User: The target is the ATP-dependent Clp protease adapter protein ClpS, from Paracoccaceae.

Target sequence: MSEKVVLLPKTATRSAPARPALHRVLLVNDDFTPRDFVVTVLGAVFRMGPERARGVMLTAHRRGCCVVAVFTREVAETKAGQATAMGTRAGYPLRFTTEPEC

Starting nanobody, numbered sequentially along the chain: QVQLVESGGGLVQAGGSLRLSCAASGFTGTILLMAWYRQAPGKEREWVAAIIPILGTTRYADSVKGRFTISRDNAKNTVYLQMNSLKPEDTAVYYCNVLILDSSGDVNFYWGQGTQVTVSA

Computed backbone of the complex, before any changes:
């Protein structure tokens, strides 16, 4: 067993200020919520036009979910919560989630 | 300030009917959805029915399908719940819930104070 000696100088450094973390809002696919209702939610909460909303739904159907928007953490969580709650109040299993964008 | 006024509750015998109403006022913006919930003593509040005005769509819990009808008077911002063939199990406080998209783009949820429905055997 050889012994390795490594001498490193002590340097006091400050890390750079943290940048605001961005979060994605995702539409999670479900087979029960009608397309017209999803379009209504995307328009009301995310200001999304109907053609873009249909593309989002197609992607979510094919891949299980689709990114709807990107915001700061608090805004993303608020918007996902509002959109999900619209589904709950209408009696649908509609779900929006958030995750860090990286 | 948004106000929701529920009315139409009361005591009725099993098999009877009641019509609840909920009038919304004091807001700006667009009503996205109007719903009825109910809460029996010792139980959690449960969803009963919803109407989505822009789509003209109505939705019902399985326990009330065929007996309850939700409807809306567009001119008065009022939602109704026609309850037919009432059962003792329908005894609860019924709450109106209204979702409003305000002019700032925020979706807000408002609850009424509730109206008591009591169905006797």
């Amino acid at each position: 067993m050889s012994e390795k000696v490594v001498l490193l100088p002590k340097t006091a450094t400050r890390s750079a200020p943290a940048r605001p973390a961005l979060h994605r809002v995702l539409l999670v696919n479900d087979d029960f919520t009608p397309r017209d209702f999803v379009v209504t939610v995307l328009g009301a909460v995310f200001r999304m036009g109907p053609e873009r909303a249909r593309g989002v739904m197609l992607t979510a159907h094919r891949r299980g979910c689709c990114v709807v928007a990107v915001f700061t953490r608090e805004v993303a969580e608020t918007k996902a919560g509002q959109a999900t709650a619209m589904g709950t109040r209408a009696g649908y299993p509609l779900r929006f989630t958030t995750e860090p964008e990286c | 300030q948004v106000q929701l006024v529920e009315s139409g509750g009361g005591l009725v015998q099993a098999g009877g009917s009641l019509r609840l109403s909920c009038a919304a006022s004091g807001f700006t913006g667009t009503i996205l959805l109007m719903a009825w919930y109910r809460q029996a003593p010792g139980k959690e509040r449960e969803w009963v029915a919803a109407i989505i005005p822009i789509l003209g769509t109505t939705r019902y819990a399985d326990s009330v399908k065929g007996r309850f009808t939700i409807s809306r008077d567009n001119a008065k911002n009022t939602v109704y719940l026609q309850m037919n063939s009432l059962k003792p199990e329908d005894t609860a406080v019924y709450y109106c819930n209204v979702l409003i998209l305000d002019s700032s783009g925020d979706v807000n949820f408002y609850w009424g104070q509730g109206t008591q429905v009591t169905v006797s055997a």

All structures and outcomes here are computed, so they are plausible guesses rather than measurements.

Does L33→D + A35→P + L99→I in the nanobody sacrifice predicted binding strength?

Advisor: Yes, a great deal of predicted strength is lost, and no reliable bound pose remains. In the starting design, L33 in CDR1 rests against the target's R89 and A90, A35 grazes R89, and L99 in CDR3 lies against M86 and R89. Aspartate would put a charge into a largely greasy contact, and proline could distort the strand, but the mutations come together and none can be singled out. The starting design remains the template, the best design so far, on which each round builds.

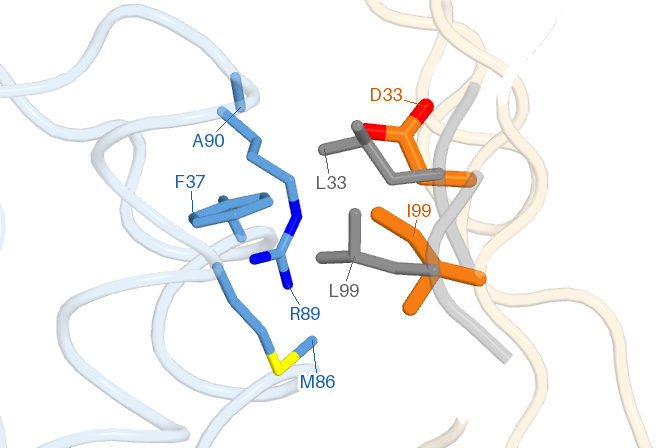
L33→D and L99→I beside target F37, M86, R89 and A90, with old side chains gray, new ones orange and target residues blue. Only one of the repeated predictions is pictured each time, with dashes for its possible hydrogen bonds; the description keeps to bonds found in a majority of the models.

User: Is L32→G expected to weaken binding?

Advisor: Yes, severely, and the complex can no longer be modelled with confidence. L32 in CDR1 covers the target's helical residues A44 and M86. Glycine removes that hydrophobic side chain and makes the backbone more flexible, and either effect could explain the loss. The template keeps L32.

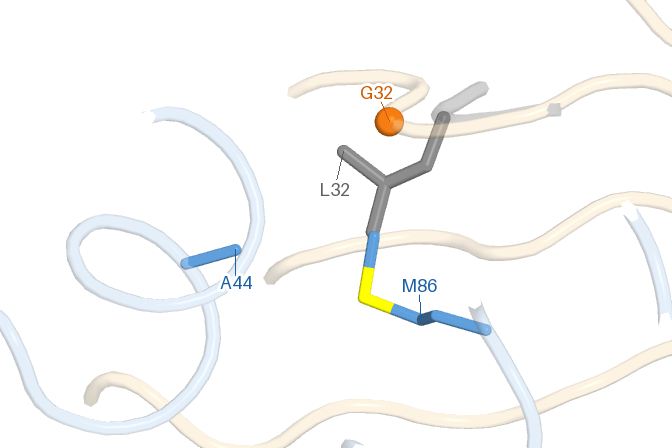
L32→G beside target A44 and M86.

User: Is the nanobody a worse predicted binder than the template after I52→T + L55→F + F109→H?

Advisor: Yes, it is predicted to bind far worse, with no dependable placement on the target. In the template's CDR2, I52 touches the target's F37 and A90, while L55 touches D36 and F37. F109 in CDR3 lies against A85 and R89. Threonine and histidine make hydrophobic positions more polar, and phenylalanine adds bulk. Any of these could be responsible, and none is kept.

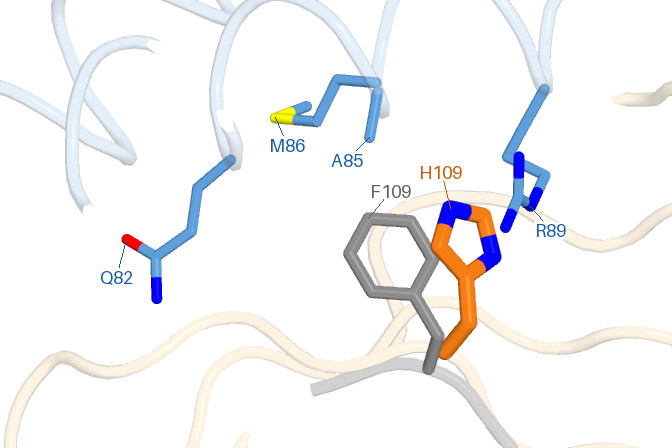
F109→H, laid onto the template's pose, beside target Q82, A85, M86 and R89.

User: Does F109→I alone improve predicted binding to the target?

Advisor: Yes, predicted binding improves, and this variant becomes the template. The phenylalanine ring sits against the target's A85 and R89, whereas the smaller isoleucine only brushes them. Since there is less contact, the contacts don't explain the gain. Possibly a smaller hydrophobic side chain lets CDR3 settle more comfortably in this design.

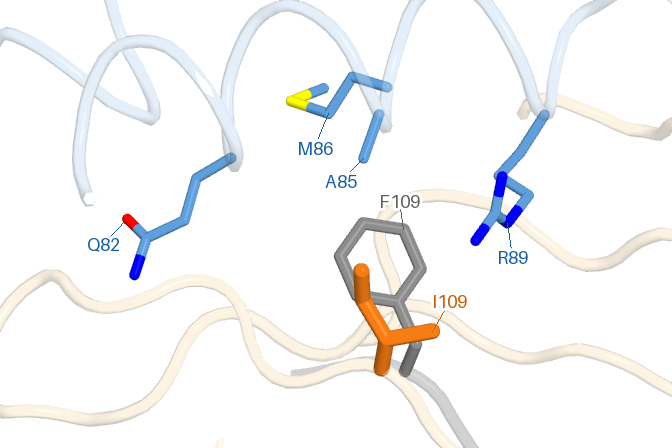
F109→I beside target Q82, A85, M86 and R89.

User: In which direction does L33→F + R59→T + D106→G push predicted binding?

Advisor: Sharply downward, with no credible pose predicted. In the template, L33 fits against the target's R89 and A90, where a ring might be crowded. R59 in CDR2 hydrogen-bonds to the backbone of A90 and G91 and leans on Y92, a reach that threonine probably lacks. D106 in CDR3 forms a salt bridge with K79, which glycine cannot do. The round doesn't separate these possible costs, and the template stays as it is.

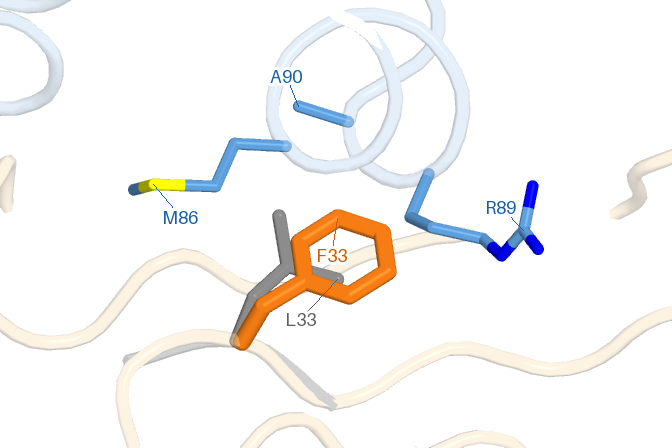
L33→F, laid onto the template's pose, beside target M86, R89 and A90.

User: Claim: the D106→E variant is a better predicted binder than the template. Agree or disagree?

Advisor: Disagree; it is predicted to bind much worse. Glutamate keeps the salt bridge with the target's K79, but elsewhere in CDR3, L101 loses its contact with A44 and G105 loses its backbone hydrogen bond to K79. The longer side chain may shift the loop as it maintains the charge pair in this template. Even a conservative mutation can disturb its neighbours, and this one is set aside.

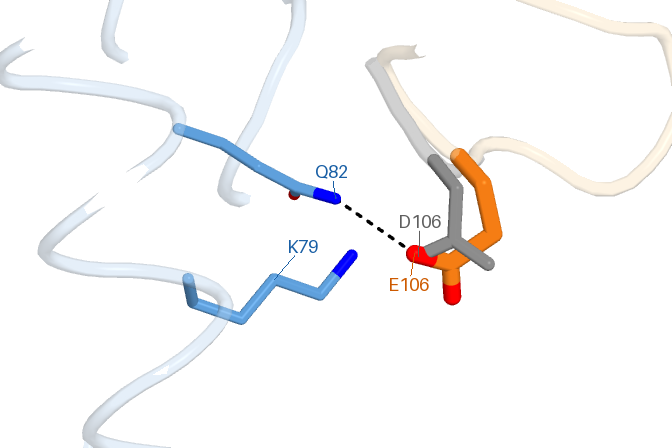
D106→E beside target K79 and Q82.

User: Does D106→F sacrifice predicted binding strength?

Advisor: No, predicted strength improves. The salt bridge with the target's K79 disappears, and the ring instead lies across T78, K79 and Q82. Lysine and glutamine have hydrocarbon stretches that an aromatic ring can rest on, and this packing may be worth more here than an exposed charge pair. The template now carries F106 and I109.

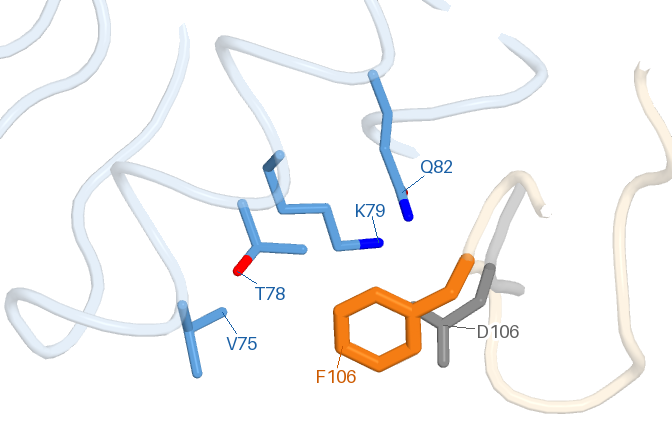
D106→F beside target V75, T78, K79 and Q82.

User: Is going back with I109→F expected to weaken binding?

Advisor: Yes, the prediction is for weaker binding. I109 only skims the target's A85 and R89, while phenylalanine presses against Q82, A85 and R89. However, the nanobody's V107 loses its contact with M86. The ring may gain its own contacts at a neighbour's expense in this version of the loop, so the template keeps I109.

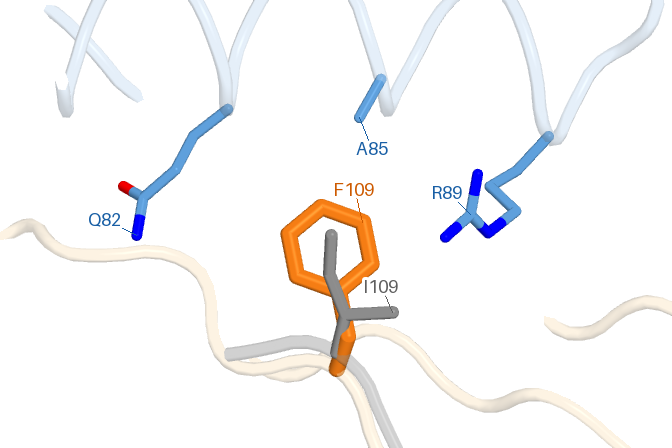
I109→F beside target Q82, A85 and R89.

User: After G105→L + F106→Y + V107→T, is the nanobody a worse predicted binder than the template?

Advisor: Yes, far worse in the prediction, which finds no trustworthy pose. These adjacent CDR3 residues all meet the target in the template. G105 makes a backbone hydrogen bond to K79, and F106 covers T78, K79 and Q82. V107 makes a backbone hydrogen bond to Q82 and nestles against Q82 and M86. Leucine could restrict a turn that needs glycine, and the other mutations add hydroxyl groups to packing side chains. Their shares of the loss are unknown, and all are dropped.

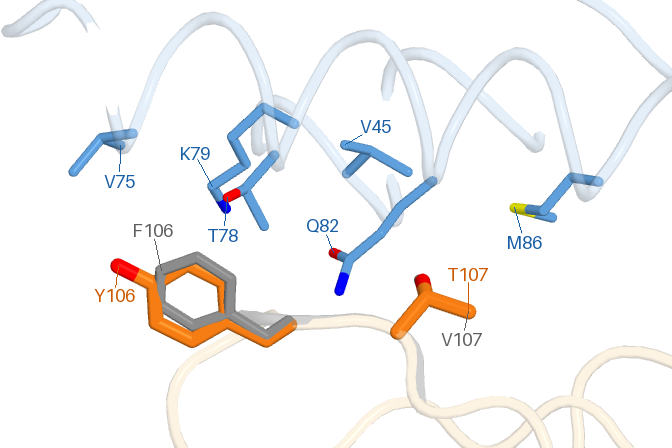
F106→Y and V107→T, laid onto the template's pose, beside target V45, V75, T78, K79, Q82 and M86.

User: Does L55→N + N97→Q + V107→Q improve predicted binding?

Advisor: No, it makes predicted binding much worse and leaves the pose uncertain. Polar amides replace L55, which touches the target's D36 and F37, and V107, which touches Q82 and M86. N97, at the base of CDR3, hydrogen-bonds to R89, and a longer glutamine might misalign that bond. This round alone can't say which mutation matters most. The template is unchanged.

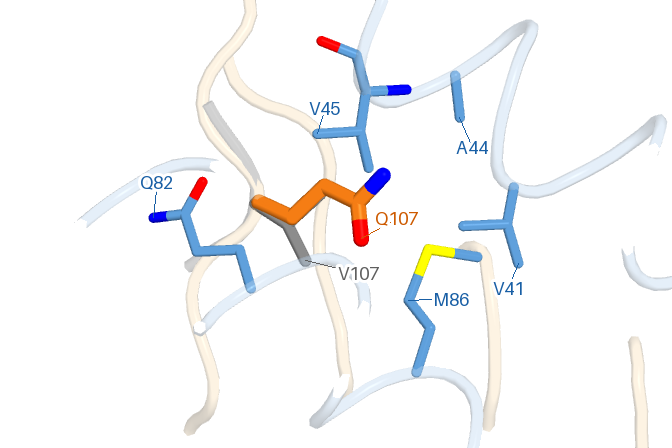
V107→Q, laid onto the template's pose, beside target V41, A44, V45, Q82 and M86.

User: Which way does L99→I on its own push predicted binding?

Advisor: Downward, according to the prediction, so L99 stays. Isoleucine meets the target's M86 and R89 just as leucine does, and the differences appear elsewhere. The nanobody's L33 gains contact with F37, and N97 now rests against R89. Meanwhile L101 leaves A44, G105 loses its backbone hydrogen bond to K79, and F106 leaves T78. Branching closer to the backbone may reposition CDR3 in a way that suits this template's loop tip poorly.

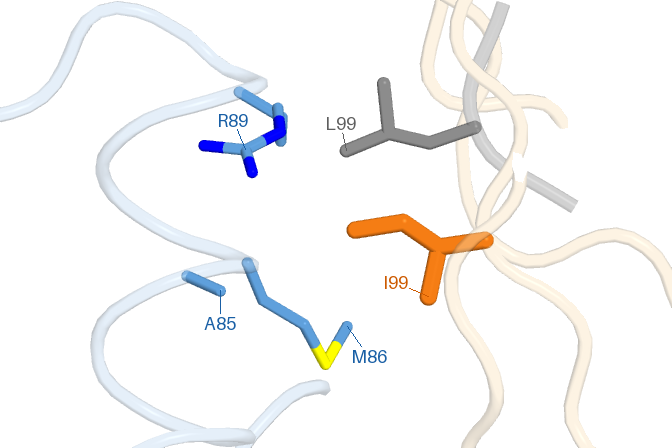
L99→I beside target A85, M86 and R89.

User: Claim: the L55→Y variant is expected to bind better than the template. Agree or disagree?

Advisor: Disagree; it is expected to bind far worse, and no convincing pose emerges. L55 sits against the helix bearing the target's D36 and F37, and tyrosine may be too bulky or too polar for that spot. The variants with phenylalanine and asparagine here also fare badly, though they carry other mutations. The template keeps leucine.

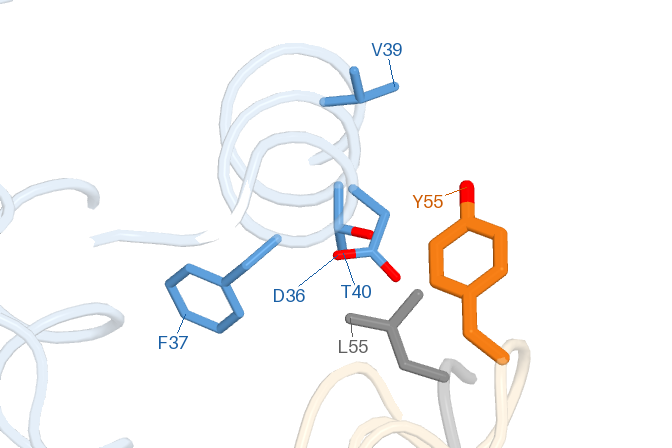
L55→Y beside target D36, F37, V39 and T40.

User: Does V107→Q by itself sacrifice predicted binding strength?

Advisor: Yes, predicted strength falls steeply, and the nanobody has no well-defined placement. Glutamine could in principle keep the backbone hydrogen bond to the target's Q82, so the likelier problem is a long polar side chain where compact valine fits against Q82 and M86. This mutation alone is enough to produce a loss like that of the earlier combination, although that doesn't clear L55→N or N97→Q. V107 stays.

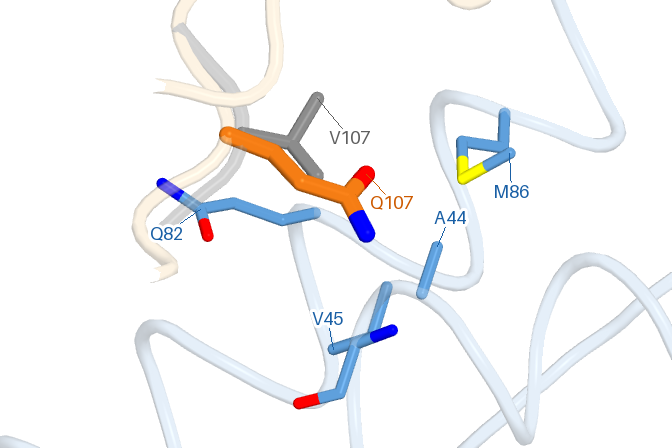
V107→Q, laid onto the template's pose, beside target A44, V45, Q82 and M86.

User: Does R59→Y weaken binding in the predictions?

Advisor: Yes, predicted binding is much weaker, without a reliable pose. R59 hydrogen-bonds to the backbone of the target's A90 and G91, where a helix gives way to a loop, and it rests against Y92. Arginine is well suited to reaching the backbone carbonyls exposed at a helix end. Tyrosine might still touch Y92, but probably cannot reproduce that bonding. R59 is retained.

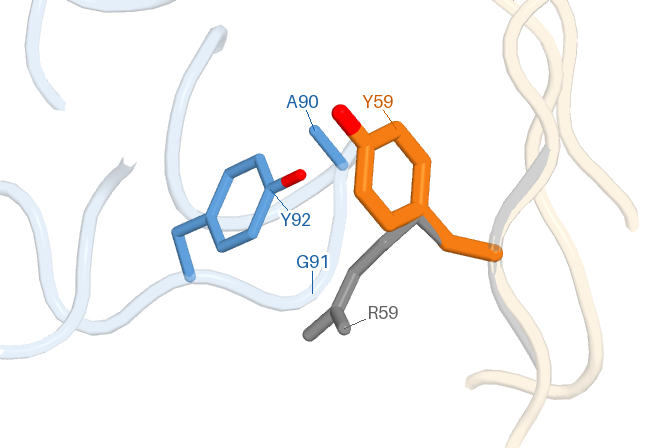
R59→Y, laid onto the template's pose, beside target A90, G91 and Y92.

User: Is the nanobody a worse predicted binder than the template after L101→M?

Advisor: Yes, it comes out as a far worse predicted binder, with no confidently modelled complex. L101 in CDR3 touches the target's A44. Methionine is also hydrophobic, so that small contact doesn't readily explain so large a loss. Branched leucine may help hold the loop's shape in a way that flexible methionine cannot. The template keeps L101.

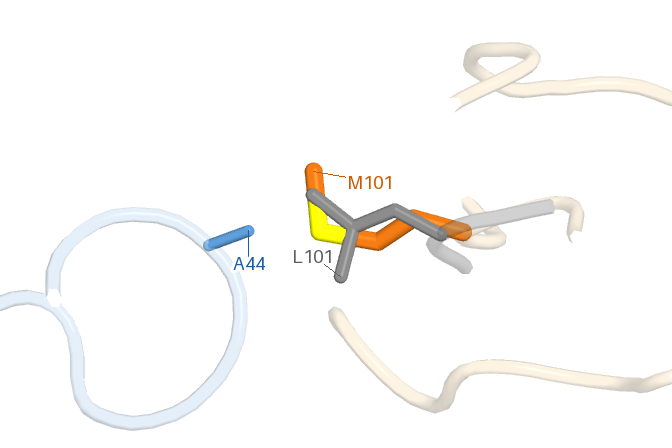
L101→M, laid onto the template's pose, beside target A44.

User: Does L99→I + F106→E + I109→F improve predicted binding to the target?

Advisor: Yes, predicted binding improves, and this becomes the template. I99 keeps leucine's contacts with the target's M86 and R89. E106 gives up the ring's packing on T78, K79 and Q82, and only grazes R47 and K79. F109 replaces isoleucine's light touch with packing against Q82, A85, M86 and R89.

The rest of the nanobody adjusts too. S104 gains a backbone hydrogen bond to the target's R47 while G105 loses its bond to K79. L33 picks up F37 and N97 settles against R89, whereas L32 leaves A44 and I52 leaves A90.

I99, E106 and F109 each lower predicted binding when introduced alone into earlier templates. Together they seem to support a different arrangement of CDR3, and no single mutation can take the credit.

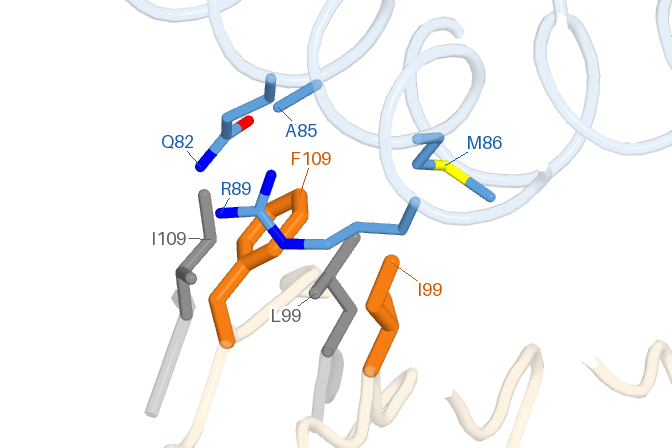
I109→F and L99→I beside target Q82, A85, M86 and R89.

User: In which direction does I54→V push predicted binding?

Advisor: Nowhere; predicted binding stays about the same. I54 in CDR2 only brushes the target's T40, and valine does likewise. Trimming a methyl group at the edge of the interface probably changes little, and the template keeps I54.

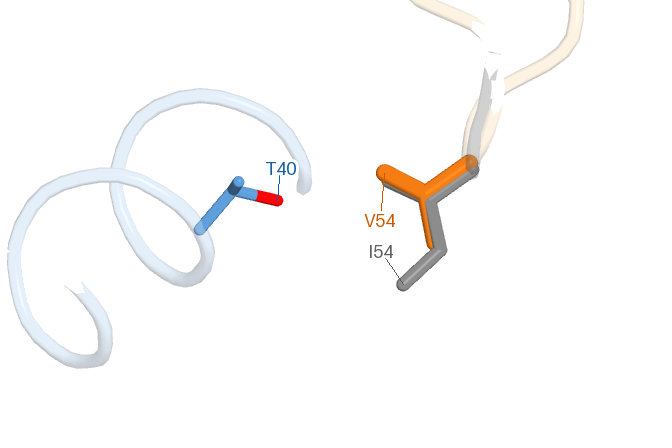
I54→V beside target T40.

User: Which design is best overall, and what does this target want from a binder?

Advisor: The best is the template from the L99→I + F106→E + I109→F round, which has a confidently modelled interface and is predicted to bind far better than the starting design. Because position 109 returns to phenylalanine, it differs from the start only by L99→I + D106→E.

Final sequence: QVQLVESGGGLVQAGGSLRLSCAASGFTGTILLMAWYRQAPGKEREWVAAIIPILGTTRYADSVKGRFTISRDNAKNTVYLQMNSLKPEDTAVYYCNVIILDSSGEVNFYWGQGTQVTVSA

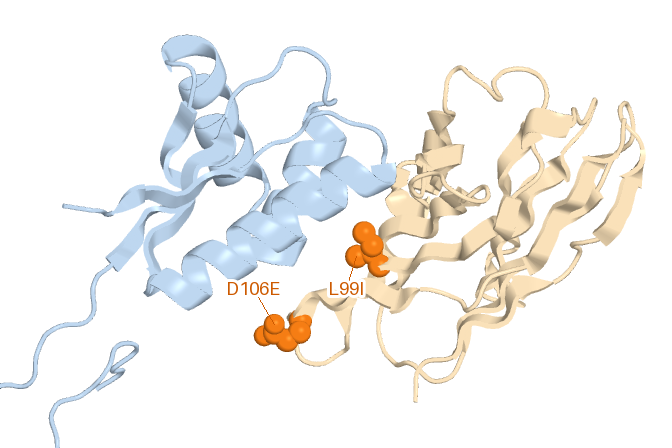
The whole final complex, with the target pale blue, the nanobody pale orange and the side chains that differ from the start as orange spheres.

The predictions favor hydrophobic cover over the target's helical surface around M86, R89 and A90. The nanobody supplies it through L32, L33, A50, I99 and F109, with framework Y37 and W47 also flanking R89. Aliphatic I52 and L55 meet the target's F37, and compact V107 lies against A44 and V45.

They also favor well-placed hydrogen bonds around that patch. The nanobody's R59 reaches the backbone of the target's A90 and G91, W47 reaches the backbone of R89, and N97 bonds to R89 as well. The CDR3 backbone bonds to the target's R47 through S104 and G105, and to Q82 through V107. A salt bridge to K79 appears dispensable.

In the templates tested, the predictions disfavor glycine at nanobody position 32, tyrosine at 55 or 59, methionine at 101 and glutamine at 107, while peripheral position 54 tolerates valine. Positions 99, 106 and 109 are best chosen as a set, since the side chain favored at one appears to depend on the others.